Q: The target is a YbgC/FadM family acyl-CoA thioesterase from Campylobacterales: MQIRVYYEDTDTGGIVYHSNYLNFCERARSQAFFDKGLMPYLEDGHFVARKIIADYFKSAKLGDVLEVKTELTQMKAASFTLKQTVYKEDEKLFELEILLAHISFEGAPKKIDKETKELILSLF

The starting binder is a nanobody, numbered sequentially: QLQLVESGGGLVQAGGSMRLSCAASGTFDINLMGWHRQAPGKQRELVAKIFDDDTTYDDSVKGRFTISRDNTKNTVYLQMNSLKVEDTAVYYCAAVTPRGAIKWYWGQGTQVTVSS

Predicted structure:
Amino acid sequence: MQIRVYYEDTDTGGIVYHSNYLNFCERARSQAFFDKGLMPYLEDGHFVARKIIADYFKSAKLGDVLEVKTELTQMKAASFTLKQTVYKEDEKLFELEILLAHISFEGAPKKIDKETKELILSLF
Amino acid sequence: QLQLVESGGGLVQAGGSMRLSCAASGTFDINLMGWHRQAPGKQRELVAKIFDDDTTYDDSVKGRFTISRDNTKNTVYLQMNSLKVEDTAVYYCAAVTPRGAIKWYWGQGTQVTVSS
């Protein structure tokens, strides 16, 4: 997924503010659902970030065009883990490991059914 | 509510062919439709699906089964060629709603029996 850096993404120095890399990654993983005509949530719950590991290598700046690549690295009974990497051309800028837990709308962990796991695997 | 109306199925000799059809009722534009099957004593498993324009097949049916969809994208077909006794199962049409939360809809199932 390609993302252009706009003023709203940057700090006073024209460099992407560090939290916005998480937003770029969220857009990319949600876009995988949208590209298939799906919403990124289930009838019985949604996916909540439970653990995030972020590594910052180099800065992006105003006007840069970034590429976000998303890879599913683990599928569990009630969660899955993605590795999301942000590039400018061939240069890695940022890497995210994120554990997404299936949580009912009442706030309890809930298993992901077999067919939905297969669907998620096919998106990434 | 989305309803899936299945047709086809029945008895066929090994090596034969059969075509299943599944029509979604309503005014939905459905992006995911497919076929699953459940053999006696086994879990239901994916056979083939169309996800937008992308097709996916279980390895056991690749080259023998073909999934297709009509111009309205509300009817899905499964062409089953070179049928084997191992293909004997109840075949279920499945669809995911194109609006709101991801929700699976299932047909009633149709029996396919492949005799030797």
């Amino acid at each position: 997924m390609q993302i252009r850096v706009y003023y709203e993404d940057t700090d006073t120095g024209g460099i992407v503010y560090h939290s916005n890399y998480l937003n770029f990654c969220e857009r990319a993983r949600s876009q995988a659902f949208f590209d298939k005509g799906l919403m990124p949530y289930l009838e019985d719950g949604h996916f909540v970030a439970r653990k995030i590991i972020a590594d910052y290598f180099k800065s992006a700046k105003l006007g840069d065009v970034l590429e976000v690549k998303t890879e599913l690295t683990q599928m569990k009974a009630a969660s899955f883990t993605l590795k999301q990497t942000v590039y400018k051309e061939d240069e890695k800028l940022f890497e995210l490991e994120i554990l997404l837990a299936h949580i009912s709308f009442e706030g309890a962990p809930k298993k992901i059914d077999k067919e939905t796991k297969e669907l998620i695997l096919s998106l990434f | 509510q989305l309803q899936l109306v299945e047709s086809g199925g029945g008895l066929v000799q090994a090596g034969g062919s059969m075509r299943l059809s599944c029509a979604a009722s309503g005014t939905f534009d459905i992006n995911l439709m497919g076929w699953h099957r459940q053999a006696p004593g086994k879990q239901r498993e994916l056979v083939a699906k169309i996800f937008d324009d992308d097709t996916t097949y279980d390895d056991s049916v690749k080259g023998r089964f073909t999934i297709s969809r009509d111009n309205t994208k509300n009817t899905v077909y499964l062409q089953m060629n070179s049928l084997k006794v191992e293909d004997t199962a109840v075949y279920y049409c499945a669809a995911v709603t194109p609006r709101g939360a991801i929700k699976w809809y299932w047909g009633q199932g149709t029996q396919v029996t492949v005799s030797s």

A: All structures and outcomes here are computed rather than measured.

Q: The binder's Asn31 hydrogen-bonds to the backbone of target Lys36. Its Ile102, in CDR3, nestles against target Phe33, Leu38, Leu42 and Leu119, pairing backbones with Tyr41 and Glu43. Does binding survive changing asparagine 31 to alanine and isoleucine 102 to leucine?

A: No, it is predicted to weaken sharply. No reliable pose emerges, and neither replacement can be singled out. The starting design remains the template.

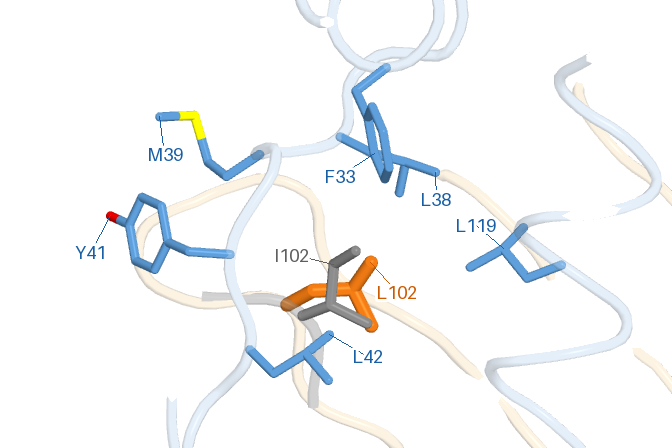
Isoleucine 102 to leucine near target Phe33, Leu42 and Leu119, with the old side chain gray, the new orange and the target blue. These views use one predicted model apiece and draw its polar contacts as dashes; the text counts only contacts that most of the models share.

Q: Ala101 in CDR3 rests against target Tyr41, Leu42 and Glu43. True or false: alanine 101 to proline would boost affinity.

A: True, predicted affinity rises, and this candidate becomes the template. Proline touches the same residues, so its ring may help by stiffening the loop.

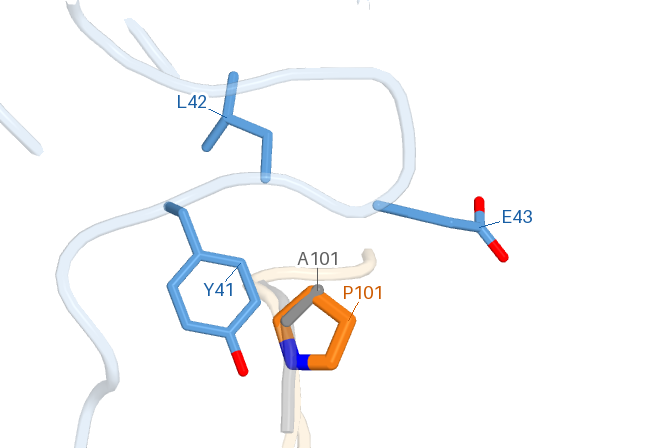
Alanine 101 to proline beside target Tyr41, Leu42 and Glu43.

Q: Near that proline, binder Lys103 forms a salt bridge with target Glu43. Would proline 101 to isoleucine plus lysine 103 to histidine bind weaker or stronger?

A: Much weaker, the prediction says. Ile101 keeps proline's contacts, His103 hydrogen-bonds to Glu43, and binder Gly100 gains a backbone bond to target Met39. But the salt bridge and Ile102's backbone bonds vanish, suggesting a shifted loop.

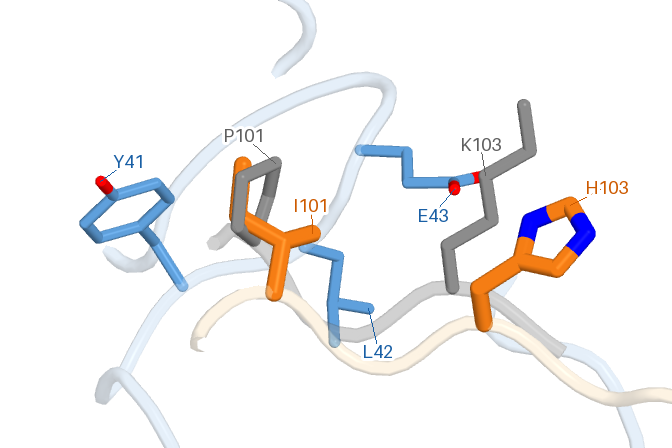
Proline 101 to isoleucine and lysine 103 to histidine beside target Tyr41, Leu42 and Glu43.

Q: Back at Ile102's hydrophobic patch, can isoleucine 102 to leucine alone out-bind the template?

A: No, it is predicted to fall short. Leucine keeps the backbone bonds and target Leu42 and Leu119, but loses Phe33 and Leu38. Isoleucine's branching apparently fits better.

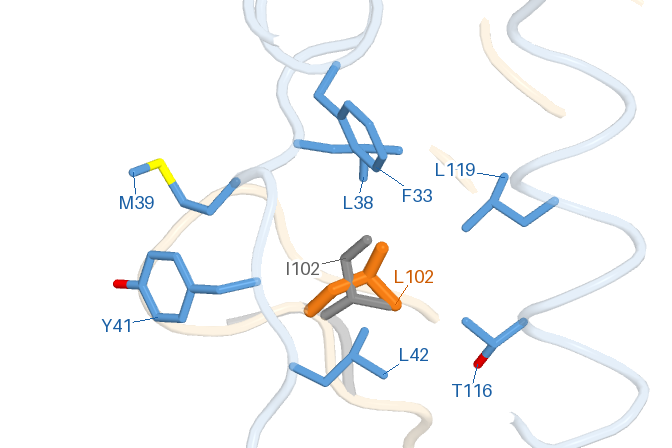
Isoleucine 102 to leucine among target Phe33, Leu38, Leu42 and Leu119.

Q: Arg99 in CDR3 only grazes target Gly37 and Met39. Would arginine 99 to valine hurt binding?

A: Yes, it's predicted to hurt. Valine makes no lasting contact, though losing so light a touch hardly explains the drop.

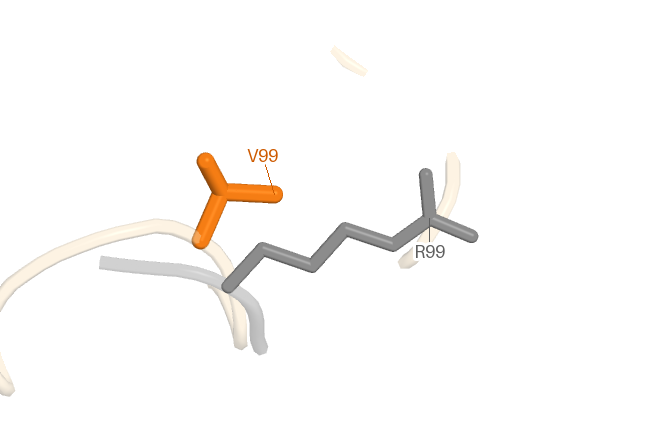
Arginine 99 to valine, with no target residue close enough to draw.

Q: Neighbouring Pro98 brushes target Gly37 and Leu38. What is your best estimate for proline 98 to arginine?

A: It strengthens computed binding and joins the template. Arginine settles against Gly37, perhaps because its longer side chain closes a gap.

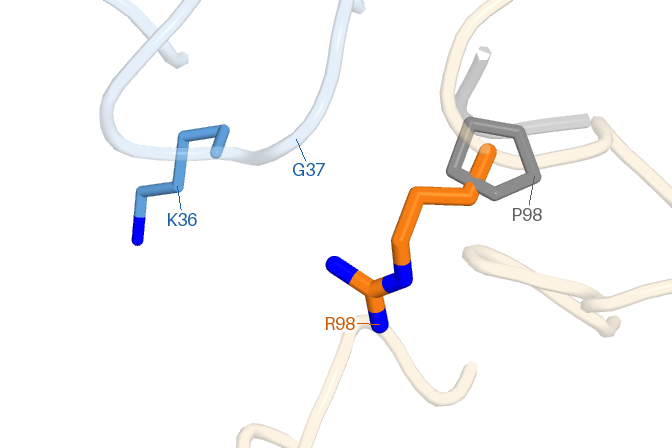
Proline 98 to arginine beside target Lys36 and Gly37.

Q: Binder Lys103 still pairs with target Glu43. Does binding survive lysine 103 to asparagine intact?

A: No, modelled binding weakens. Asparagine still touches Glu43 but cannot form the salt bridge, so the positive charge probably matters.

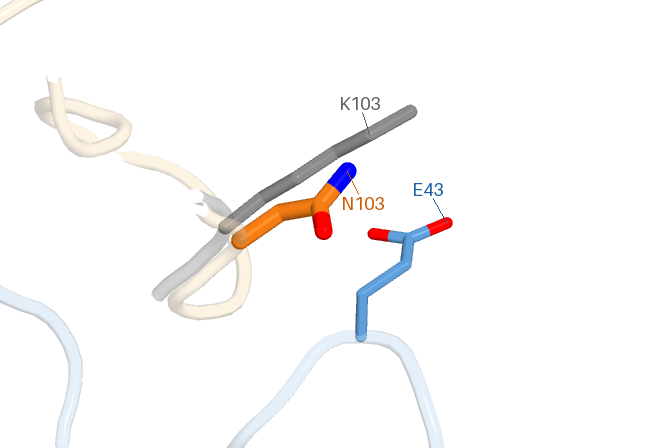
Lysine 103 to asparagine beside target Glu43.

Q: Leu32 in CDR1 just reaches target Leu119. True or false: leucine 32 to valine would boost affinity.

A: False; predicted affinity stays about level, and the template stands. Valine is equally peripheral, which may be why. Elsewhere, binder Phe51 meets target Leu123 and binder Asp52 pairs with target Lys36, without evident benefit.

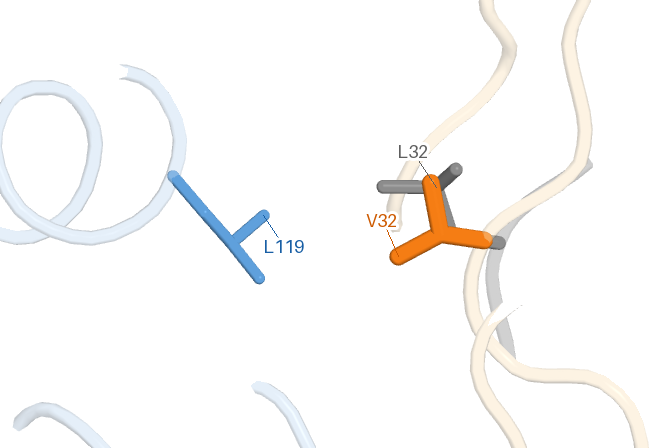
Leucine 32 to valine near target Leu119.

Q: Binder Ile102 now lies against target Phe33, Leu42 and Leu119. Would isoleucine 102 to arginine bind weaker or stronger?

A: Far weaker, by prediction, with no dependable pose. A long, charged side chain presumably cannot settle into this oily patch.

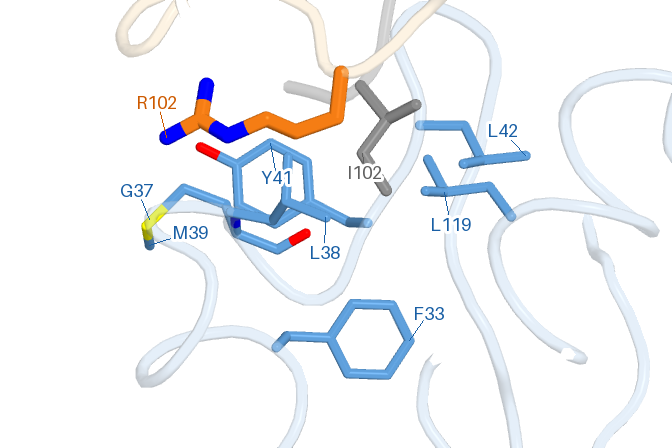
Isoleucine 102 to arginine, overlaid on the earlier pose, near target Phe33, Leu42 and Leu119.

Q: Binder Asn31 bonds to target Lys36's backbone, while Phe51 in CDR2 covers target Lys36, Leu38 and Leu119. Can asparagine 31 to tyrosine with phenylalanine 51 to asparagine out-bind the template?

A: Yes, it is predicted to, and both replacements carry forward. Tyr31 takes over Phe51's patch, while Asn51 has no stable contact. Binder His36, Val96 and Arg98 gain contacts with target Glu115, Leu119 and the Lys36 backbone, respectively, though binder Arg44 loses its bond to target Lys114. Relocating the aromatic ring may seat the binder better, but neither replacement can take sole credit.

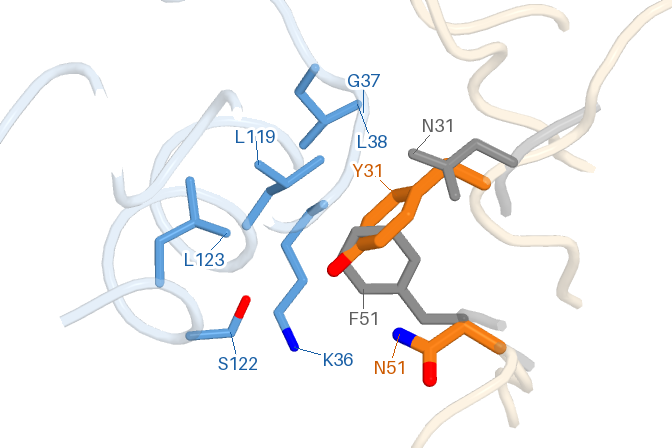
Asparagine 31 to tyrosine and phenylalanine 51 to asparagine near target Lys36, Leu38 and Leu119.

Q: Binder Arg98 now touches target Gly37 and hydrogen-bonds to Lys36's backbone. Would arginine 98 to tyrosine hurt?

A: Yes, it's predicted to hurt badly. Tyrosine leans on both residues without that bond, and the binder's His36 and Val96 contacts disappear. Arginine's bond may help position the binder.

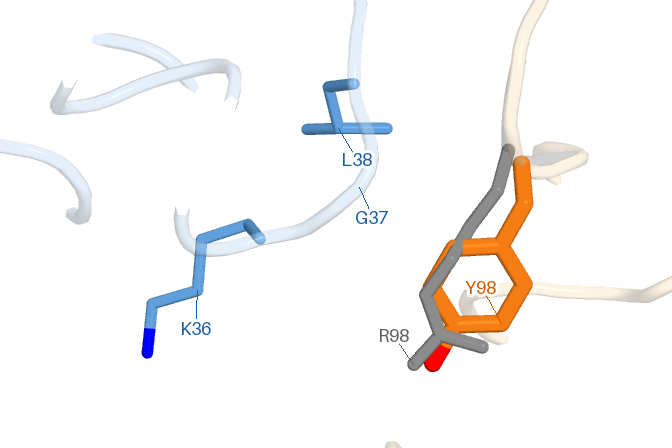
Arginine 98 to tyrosine beside target Lys36, Gly37 and Leu38.

Q: In CDR3, Arg99 now pairs backbones with target Gly37, while Trp104 lies on target Glu115 and Leu119 and hydrogen-bonds to Thr116. What is your estimate for arginine 99 to serine with tryptophan 104 to serine?

A: Computed binding weakens. Ser99 loses hold, while Ser104 bonds to target Asp113 and Thr116. Binder Leu32 gains packing, but the His36 and Val96 contacts go, as does Arg44's salt bridge to target Glu115. The missing ring may be costly, though either replacement could be responsible.

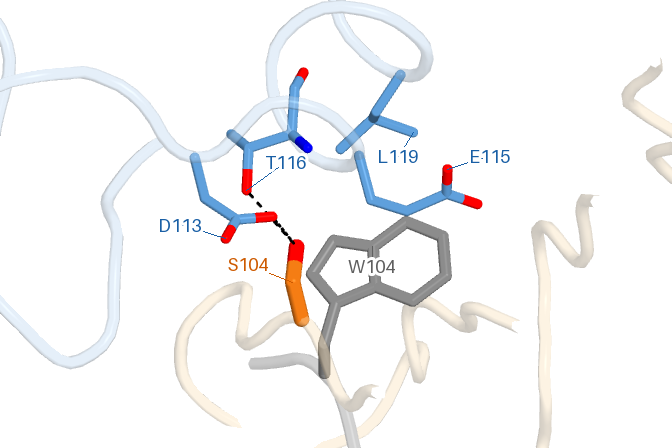
Tryptophan 104 to serine near target Asp113, Glu115, Thr116 and Leu119.

Q: Binder Tyr31 spans target Lys36, Leu38 and Leu119. Does binding survive tyrosine 31 to isoleucine intact?

A: No, predicted binding falls steeply. Isoleucine meets only target Gly37, and the binder's His36 and Val96 contacts and Arg98 hydrogen bond are lost. New polar contacts elsewhere apparently cannot replace the ring's coverage.

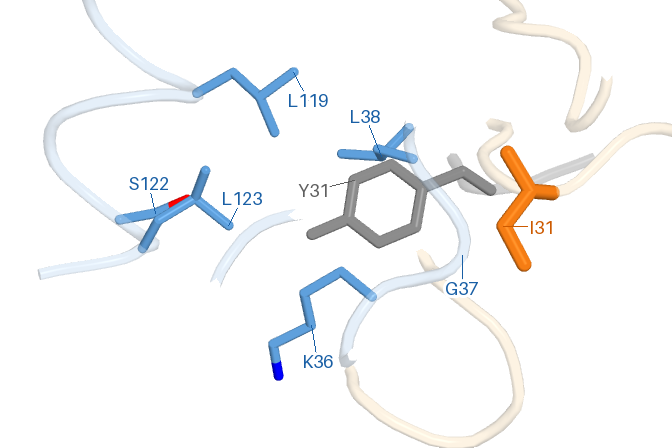
Tyrosine 31 to isoleucine near target Lys36, Gly37, Leu38 and Leu119.

Q: Binder Leu32 still skims target Leu119. True or false: leucine 32 to tyrosine would boost affinity.

A: False; expected affinity is roughly unchanged, so the template keeps leucine. Some contacts shift elsewhere, but tyrosine finds no consistent partner, again suggesting a peripheral position.

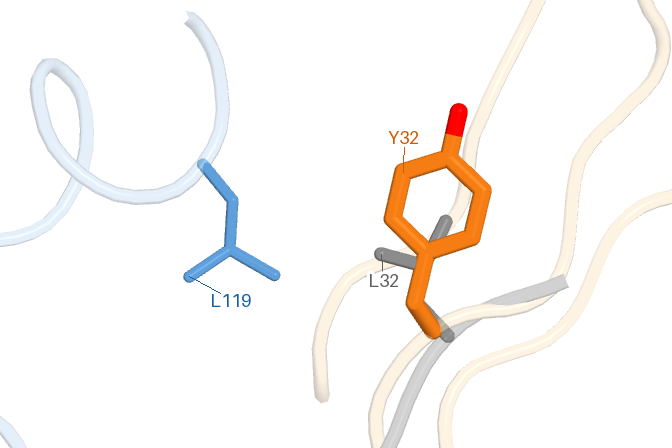
Leucine 32 to tyrosine near target Leu119.

Q: With binder Tyr31 on target Lys36, Leu38 and Leu119, would tyrosine 31 to arginine bind weaker or stronger?

A: Much weaker, as modelled. Arginine touches target Lys36 and Gly37 and bonds to Lys36's backbone, while binder Arg98 loses its grip there. It seems to abandon the leucines and compete with Arg98.

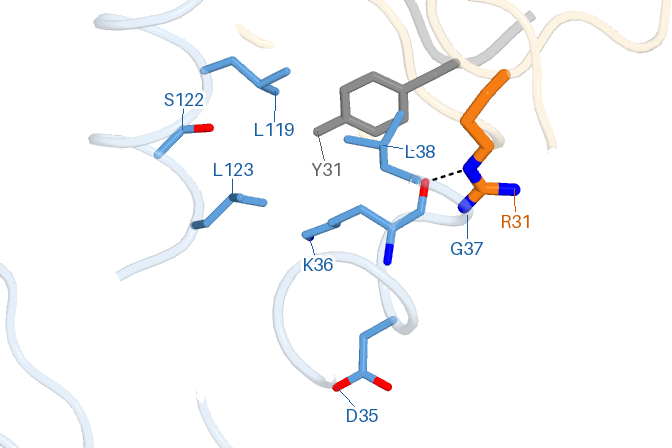
Tyrosine 31 to arginine near target Lys36, Gly37, Leu38 and Leu119.

Q: Binder Trp104 contacts target Glu115, Thr116 and Leu119. Can tryptophan 104 to aspartate out-bind the template?

A: No, it is predicted to fall far short, and its placement is uncertain. Aspartate removes a broad packing surface and probably repels target Asp113 and Glu115.

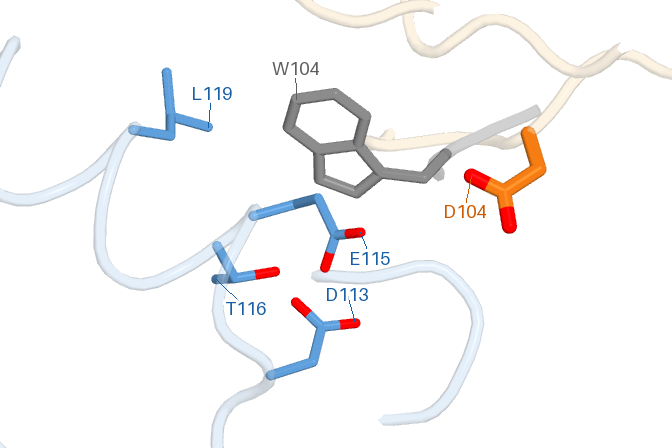
Tryptophan 104 to aspartate near target Asp113, Glu115, Thr116 and Leu119.

Q: Would tyrosine 31 to tryptophan, changing the ring that covers target Lys36, Leu38 and Leu119, hurt binding?

A: Yes, the predicted loss is large. Tryptophan touches the same residues, and binder Arg44 regains its bond to target Lys114, so the contacts don't explain it. Ring size or tyrosine's hydroxyl may matter.

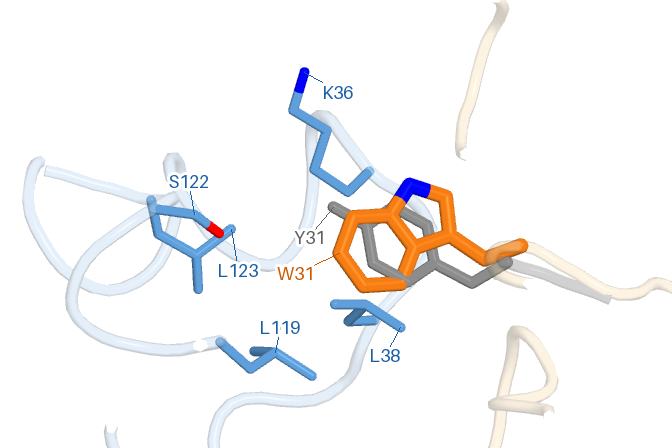
Tyrosine 31 to tryptophan near target Lys36, Leu38 and Leu119.

Q: Which candidate is best overall?

A: The one combining alanine 101 to proline, proline 98 to arginine, asparagine 31 to tyrosine and phenylalanine 51 to asparagine. Its interface is confidently modelled, and it is predicted to bind far better than the start: QLQLVESGGGLVQAGGSMRLSCAASGTFDIYLMGWHRQAPGKQRELVAKINDDDTTYDDSVKGRFTISRDNTKNTVYLQMNSLKVEDTAVYYCAAVTRRGPIKWYWGQGTQVTVSS

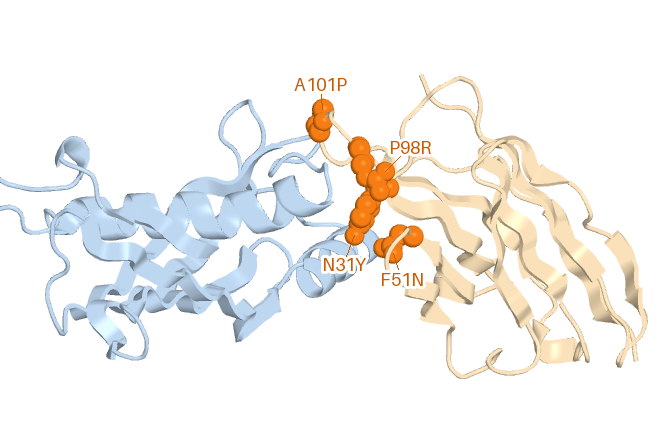
The final complex, with the target pale blue, the binder pale orange and the changed side chains as orange spheres.

Q: What does this target want from a binder?

A: The predictions favor closely fitted hydrophobic cover for target Phe33, Leu38, Leu42 and Leu119, supplied by the binder's Ile102, Trp104 and Tyr31, the last alongside Asn51. Around that core, they favor a rigid Pro101 beside the paired backbones, Arg98 donating a hydrogen bond to target Lys36's backbone, and a positive Lys103 facing target Glu43. Binder Arg44 and Asp53 add salt bridges to target Glu115 and Lys36, respectively.

They also favor keeping binder Arg99, while position 32 tolerates valine or tyrosine. They disfavor a charge at 102, an acid at 104, tyrosine at 98, and isoleucine or arginine at 31. Even similar side chains, leucine at 102 or tryptophan at 31, lower predicted binding, so exact shape seems to matter along with chemistry.